The target is a bacterial DNA-binding transcriptional regulator of the MarR family, possibly just one domain of it.

Target sequence: MDFLMRYINRTTRLSELYRNEKMKKYDLGGMHHTYIINICQNPGVSQDDLSQLIYVNKSNVTRQLAVLEKKGYITRKKCAADGRKLLVYPTEKAEEVYPKVVGILKDWNEIILEGLSEEEQKEMGRLLSHAMDKARAEVQDF

Starting minibinder sequence: QLSADSPLAKEFLKIMELGDIYAAIQLVKSSDETVDFDDLAELIEDPEARKMFRRYIKYQDDKGIQ

Modelled complex:
């Protein structure tokens, strides 16, 4: 029996190497692409809602937002209705890098799908989506 | 056309005044009403709030990249 997770794990690690290399010139790495994309797409999202949105614990989100704020990519502002709630906004710098970050992700997708037919690409997407849904259902109550 | 006098528009604008753009958007998305987000943007009087709401609209074509 083929051990499917071997391929998924290795492809994920290789995607990280590719992404980190391509993002170096923006002084970005790790999961910073996820923060930039989701904050640009959801301006004013709270730190707590962002944690839920990207599946990262609150303390790590707080630490990485401080890093991105120092780099000039985001700002934070207390919510008027609830002073314990910090709202996160992209800066112009984040908006300028956003299409570059998206382009890097799209380029990687094209690279790993090169040589497959349109039918094969669609079927791979369907099969991976099915596996992801099963995994989510198994761990949703942890 | 959504008018500024509708209950949905009033609640949306109230949340936008508090600066909670994400919560305001979730309110509209959870409603049964079909709403044009460009029409909602025109109801926002505060220029900075309207600018941030239009940023939300701008990036929606890239949903699914993550």
């Amino acid at each position: 029996m083929d051990f499917l997770m071997r391929y998924i794990n290795r492809t994920t690690r290789l995607s990280e190497l590719y992404r980190n290399e391509k993002m170096k010139k923006y002084d970005l790495g790790g999961m910073h692409h996820t923060y930039i994309i989701n904050i640009c797409q959801n301006p004013g999202v709270s730190q707590d809602d962002l944690s839920q949105l990207i599946y990262v614990n609150k303390s790590n989100v707080t630490r990485q937002l401080a890093v991105l704020e120092k780099k000039g990519y985001i700002t934070r502002k207390k919510c008027a209705a609830d002073g314990r709630k910090l709202l996160v906004y992209p800066t112009e710098k984040a908006e300028e890098v956003y299409p570059k970050v998206v382009g890097i992700l799209k380029d990687w997708n094209e690279i790993i799908l090169e040589g497959l037919s349109e039918e094969e690409q669609k079927e791979m997407g369907r099969l991976l989506s099915h596996a992801m849904d099963k995994a989510r259902a198994e761990v949703q109550d942890f | 056309q959504l008018s500024a006098d509708s209950p949905l528009a009033k609640e949306f604008l109230k949340i936008m005044e508090l600066g909670d753009i994400y919560a305001a958007i979730q309110l509209v998305k959870s409603s049964d009403e079909t709403v044009d987000f460009d029409d909602l943007a025109e109801l926002i009087e505060d220029p900075e709030a309207r600018k941030m709401f239009r940023r939300y609209i701008k990036y929606q074509d890239d949903k699914g990249i993550q």

All structures and effects on binding below are a model's predictions, presumably reasonable but never measured.

## Round 1: Y59D

The predicted verdict on the binder mutation Y59D is detrimental. It replaces an aromatic ring in helix 4 with a short acid. Neither version can be placed reliably on the target, so contacts cannot explain the result. The starting design remains the parent sequence, on which the next mutations are made.

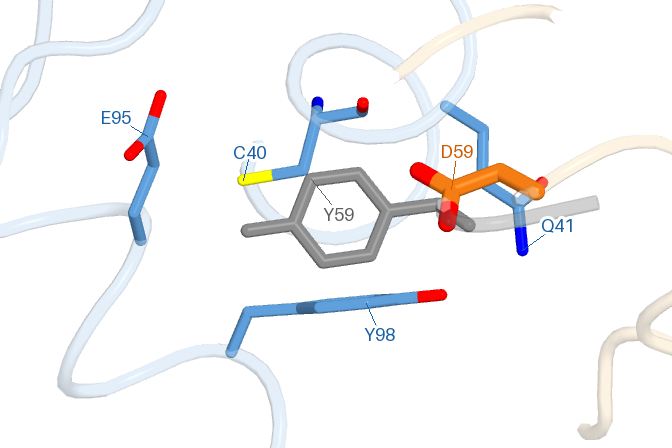
Y59D near target C40, Q41, E95 and Y98, with the old side chain gray, the new one orange and target residues blue. Throughout, dashed lines are the polar contacts of just the one model drawn; the text goes by what most predictions agree on, which may be fewer bonds.

## Round 2: L18K and Q66M

The L18K/Q66M variant's predicted affinity is lower than that of the parent sequence. Helix 1 gains a positive charge and the tail loses an amide, but there is still no dependable binding mode to interpret. Both mutations are dropped.

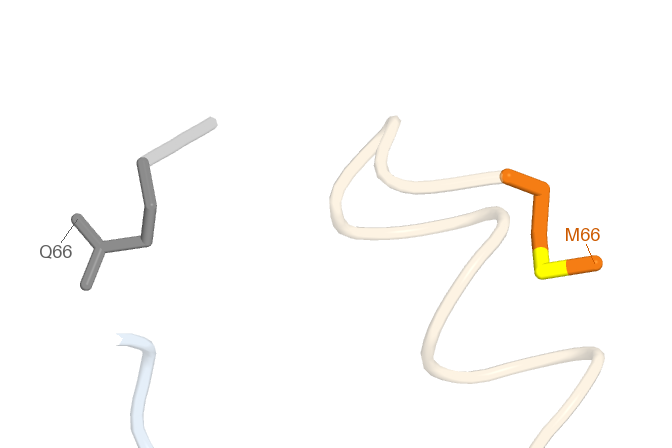
Q66M, with the old binder laid onto the new pose and no target residue close enough to draw.

## Round 3: L18A and Y59N

With L18A and Y59N, the binder is predicted to grip the target far better. A defined interface appears. Binder N59 hydrogen-bonds to target E95 and the backbone of C40, rests against C40, Q41 and Y98, and bonds to Y98 through its own backbone. Binder A18 only grazes target A80.

An amide can donate hydrogen bonds, which aspartate cannot, and is smaller than tyrosine, so it may suit this site. Shrinking residue 18 could matter too, and neither mutation is tested alone. Both enter the parent sequence.

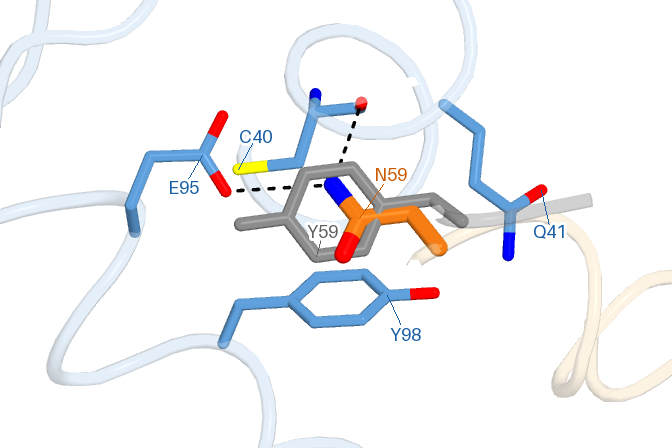
Y59N with target C40, Q41, E95 and Y98.

## Round 4: I21K and I65F

For I21K with I65F, the computed verdict is strongly detrimental. In the parent sequence, I21 lies against target P43, and I65 against target I37, L105 and K106. The variant has no reliable placement. A charge at one nonpolar contact or a bulky ring at the other could be responsible. Neither is kept.

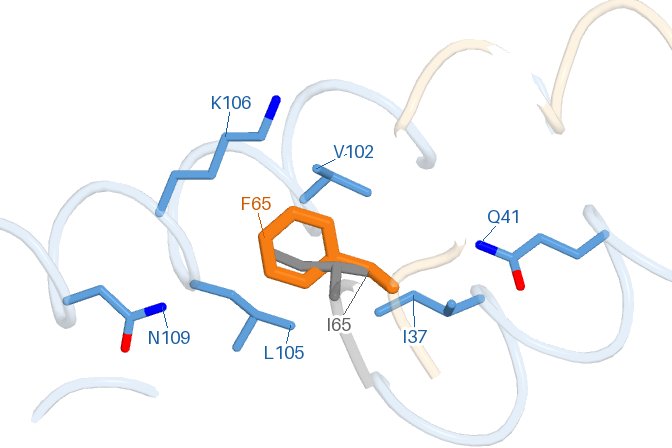
I65F among target I37, V102, L105 and K106.

## Round 5: K51R and R55K

Seemingly, K51R with R55K lowers the modelled affinity. Binder residue 51 trades a glancing contact with target E92 for a salt bridge to E95, while residue 55 loses its E92 salt bridge and stays against E95. Some packing is gained elsewhere, but binder Y22 leaves target G44, and N59 loses its hydrogen bond to E95, perhaps through competition from R51. The parent sequence stands.

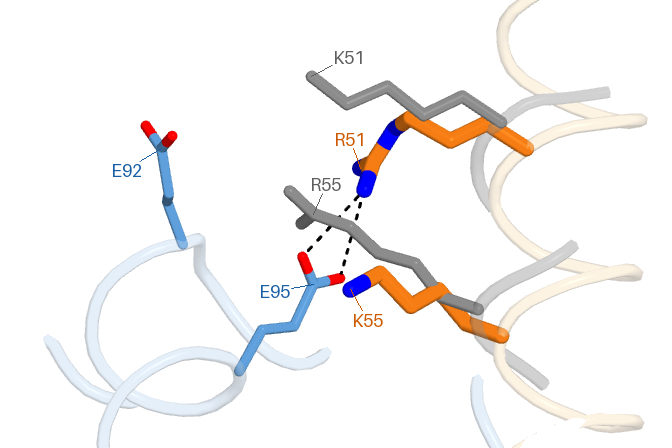
R55K and K51R beside target E92 and E95.

## Round 6: Y22W

With Y22W, the binder is expected to grip worse. Y22, in helix 2, covers target loop residues N42, G44 and V45. Tryptophan keeps these contacts and adds packing and a backbone hydrogen bond with P43. However, binder I21 and M52 both leave P43, and binder G19 loses its backbone bond to target Y89. The larger ring may displace its neighbours, and tyrosine stays.

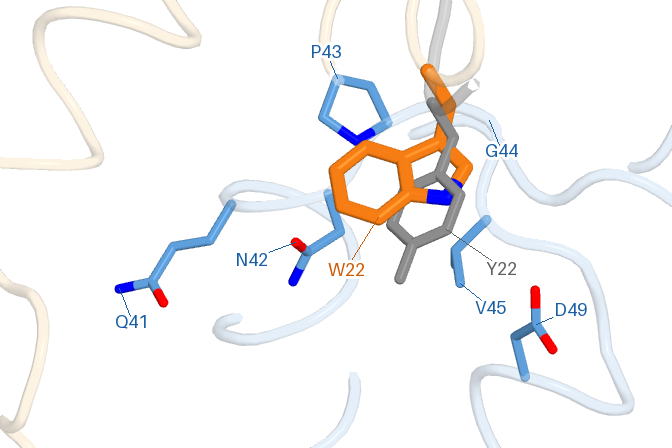
Y22W against target N42, P43, G44 and V45.

## Round 7: G19M and Q66L

The prediction for G19M with Q66L is strongly detrimental, and the binder no longer docks convincingly. Glycine's flexibility may be what lets its loop bond to target Y89. Binder Q66 touches target T34 and I37 and hydrogen-bonds to T34, which a leucine side chain cannot do. Either change could matter, and both are discarded.

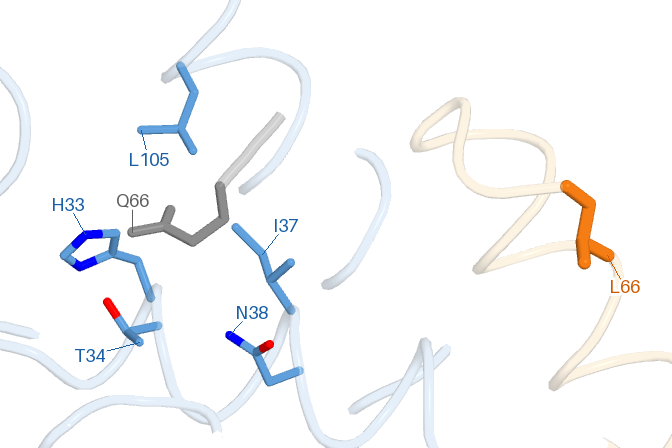
Q66L laid onto the earlier design's pose, near target H33, T34 and I37.

## Round 8: D62P and I65T

The D62P/I65T variant's computed affinity is far lower, and its position on the target is uncertain. Binder D62 normally hydrogen-bonds to target Y98, contacts V102 and forms a salt bridge with K106. Proline removes that charge and may distort helix 4, while threonine offers less nonpolar surface than I65. The parent sequence is unchanged.

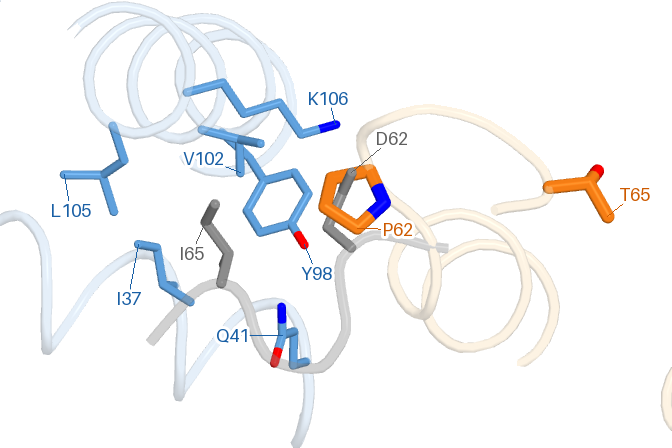
I65T and D62P laid onto the earlier design's pose, near target I37, Y98, V102, L105 and K106.

## Round 9: M52R

With M52R, the modelled grip is worse. Binder M52 nestles against target P43 and Y89, whereas arginine finds no lasting partner. Binder G19, I21 and Y22 also each lose a contact, although Y22 gains one with P43. A charged group probably suits these two rings poorly, and methionine is retained.

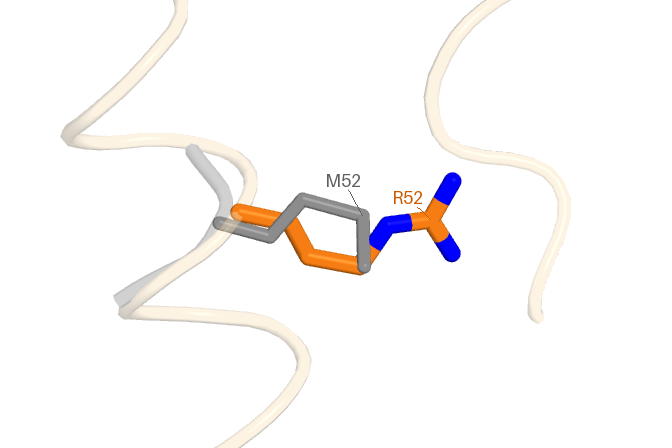
M52R, with the old binder laid onto the new pose and no target residue close enough to draw.

## Round 10: A18I and D20L

A18I with D20L is predicted to be strongly detrimental. Binder A18 only brushes target A80, and D20 only brushes G44, C79 and K85, yet the variant has no trustworthy pose. Such faint contacts explain little, though this edge may not accommodate larger nonpolar groups. Neither mutation is carried forward.

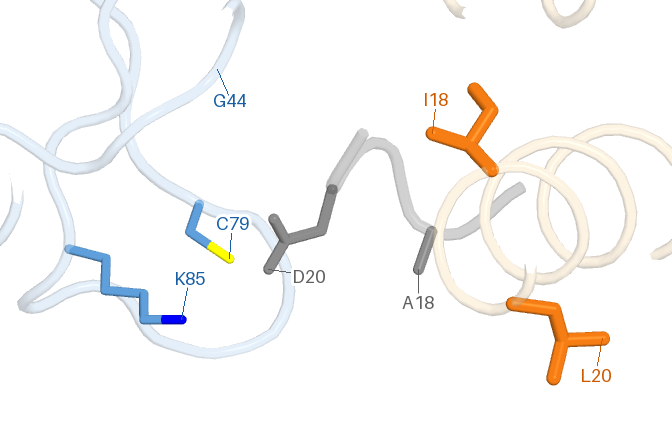
D20L and A18I laid onto the earlier design's pose, near target G44, C79 and K85.

## Round 11: R55H

Seemingly, R55H raises the predicted affinity above that of the parent sequence. Histidine stays against target E95 but gives up the salt bridge to E92, so the contacts do not explain the gain. Exposed salt bridges often contribute little, and a shorter side chain may cost less to hold still. H55 joins the parent sequence.

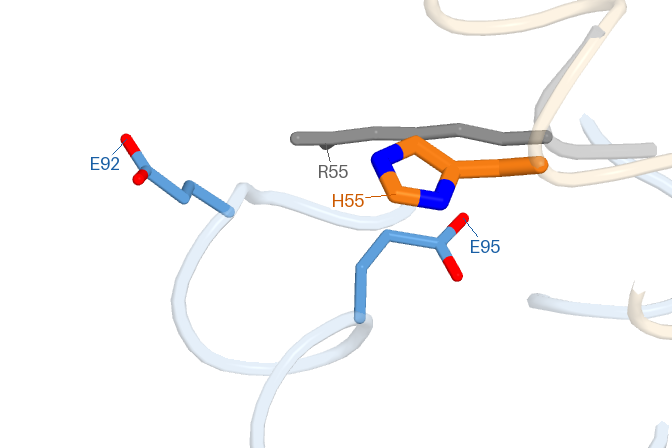
R55H beside target E92 and E95.

## Round 12: I21M and H55N

With I21M and H55N, the binder is expected to grip better. Each position keeps its target partner, P43 and E95 respectively. Elsewhere, binder D20 now meets target L87, and binder Y22 forms a backbone-to-backbone hydrogen bond with P43. This suggests a closer fit, though neither mutation can be credited alone. Both are adopted.

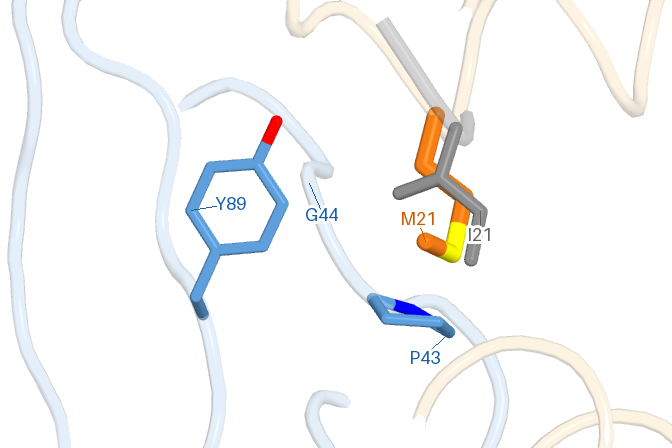
I21M with target P43, G44 and Y89.

## Round 13: Y56R

The computed verdict on Y56R is strongly detrimental. Binder Y56 leans on target P43. Arginine keeps that contact, adds Q41, and hydrogen-bonds to N42 and the Q41 backbone. These additions do not account for the decline, but partly burying a charge may cost more than they repay. Y56 stays.

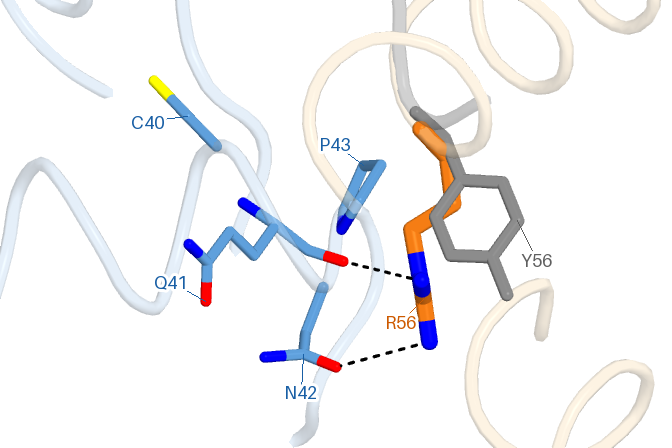
Y56R with target C40, Q41, N42 and P43.

## Round 14: M21F and N55H

The M21F/N55H variant's modelled affinity is lower than that of the parent sequence. Phenylalanine reaches target Y89 as well as P43, and histidine touches E95 just as asparagine does. No lost contact explains the result, and either the rigid ring or the return to histidine could contribute. Both are set aside.

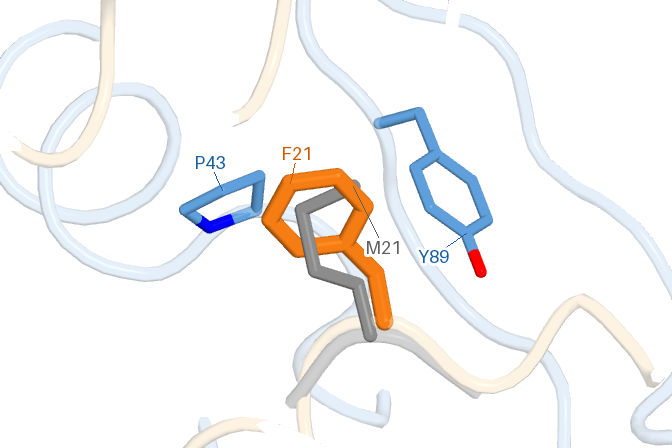
M21F beside target P43 and Y89.

## Round 15: M52W and N55H

With M52W and N55H, the predicted grip is far worse. Tryptophan adds target P90 to methionine's contacts, while histidine adds P43 and a hydrogen bond to E95. Despite further gains elsewhere, binder G19 and Y22 lose their backbone bonds to the target, and D20 leaves target L87. The bulky indole may pry that segment out of place, though its effect is not isolated. Neither mutation is kept.

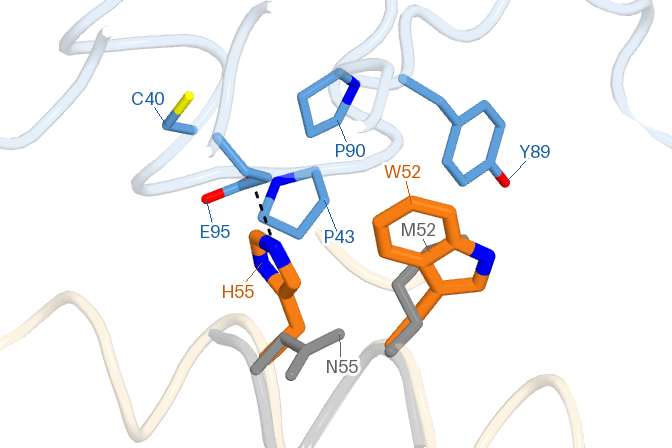
M52W and N55H near target P43, Y89, P90 and E95, with the old binder laid onto the new pose.

## Round 16: Y22T and M52I

For Y22T with M52I, the prediction is detrimental. Threonine hydrogen-bonds to the backbone of target P43 and V45, but loses tyrosine's packing across N42, G44 and V45. Isoleucine retains methionine's partners, P43 and Y89. The missing ring is a plausible cause, although a branched residue in helix 4 could also hurt. The parent sequence stands.

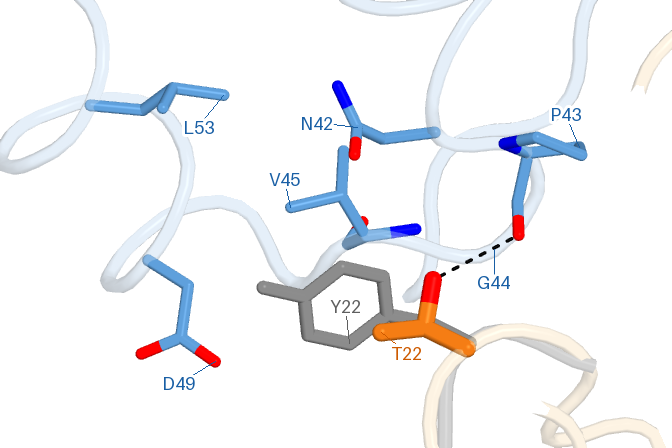
Y22T against target N42, P43, G44 and V45.

## Round 17: M21N and D62E

Seemingly, M21N with D62E leaves the computed affinity far lower. Binder residue 21 exchanges packing against target P43 for a hydrogen bond to Y89. Binder E62 keeps target V102 and K106 and gains a backbone hydrogen bond with Q41, but loses Y98 entirely. Polarity at 21 or extra length at 62 may spoil the fit, and both mutations are dropped.

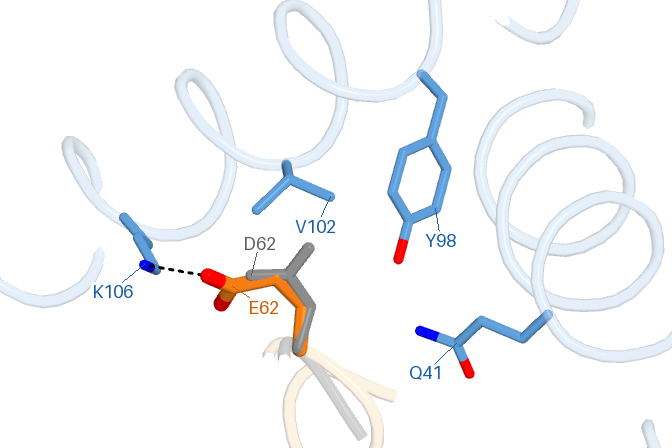
D62E with target Q41, Y98, V102 and K106.

## What this target wants

The best design comes from round 12. It carries L18A, I21M, R55N and Y59N, has a confidently modelled interface, and is predicted to bind far better than the start.

Final sequence: QLSADSPLAKEFLKIMEAGDMYAAIQLVKSSDETVDFDDLAELIEDPEARKMFRNYIKNQDDKGIQ

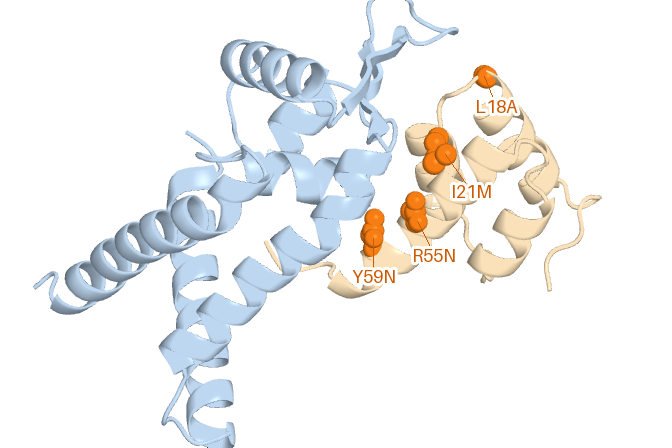
The final complex, with the target pale blue, the binder pale orange and side chains that differ from the start as orange spheres.

The predictions favor uncharged packing around the target's P43 loop, supplied by binder M21, Y22, M52 and Y56. Beside this cluster they favor a small A18, G19 with its backbone bond to target Y89, and D20 against target L87.

Along helix 4, they favor compact polar residues: N55 against target E95, N59 linking target C40, E95 and Y98, and D62 engaging target Y98 and K106. Binder K51 adds a salt bridge to target E92, and Q60 bonds to the target's Q41 backbone. In the tail, aliphatic I65 covers target I37, L105 and K106, while polar Q66 bonds to target H33 and T34. Many of these preferences rest on paired mutations and remain tentative.

The predictions argue against arginine at 52 or 56, tryptophan at 22 and aspartate at 59. Less certainly, they disfavor tryptophan at 52, polar residues at 21, larger nonpolar groups at 18 to 20, and replacing D62 or I65. Above all, they favor preserving the fit around P43 and Y98 over simply adding contacts.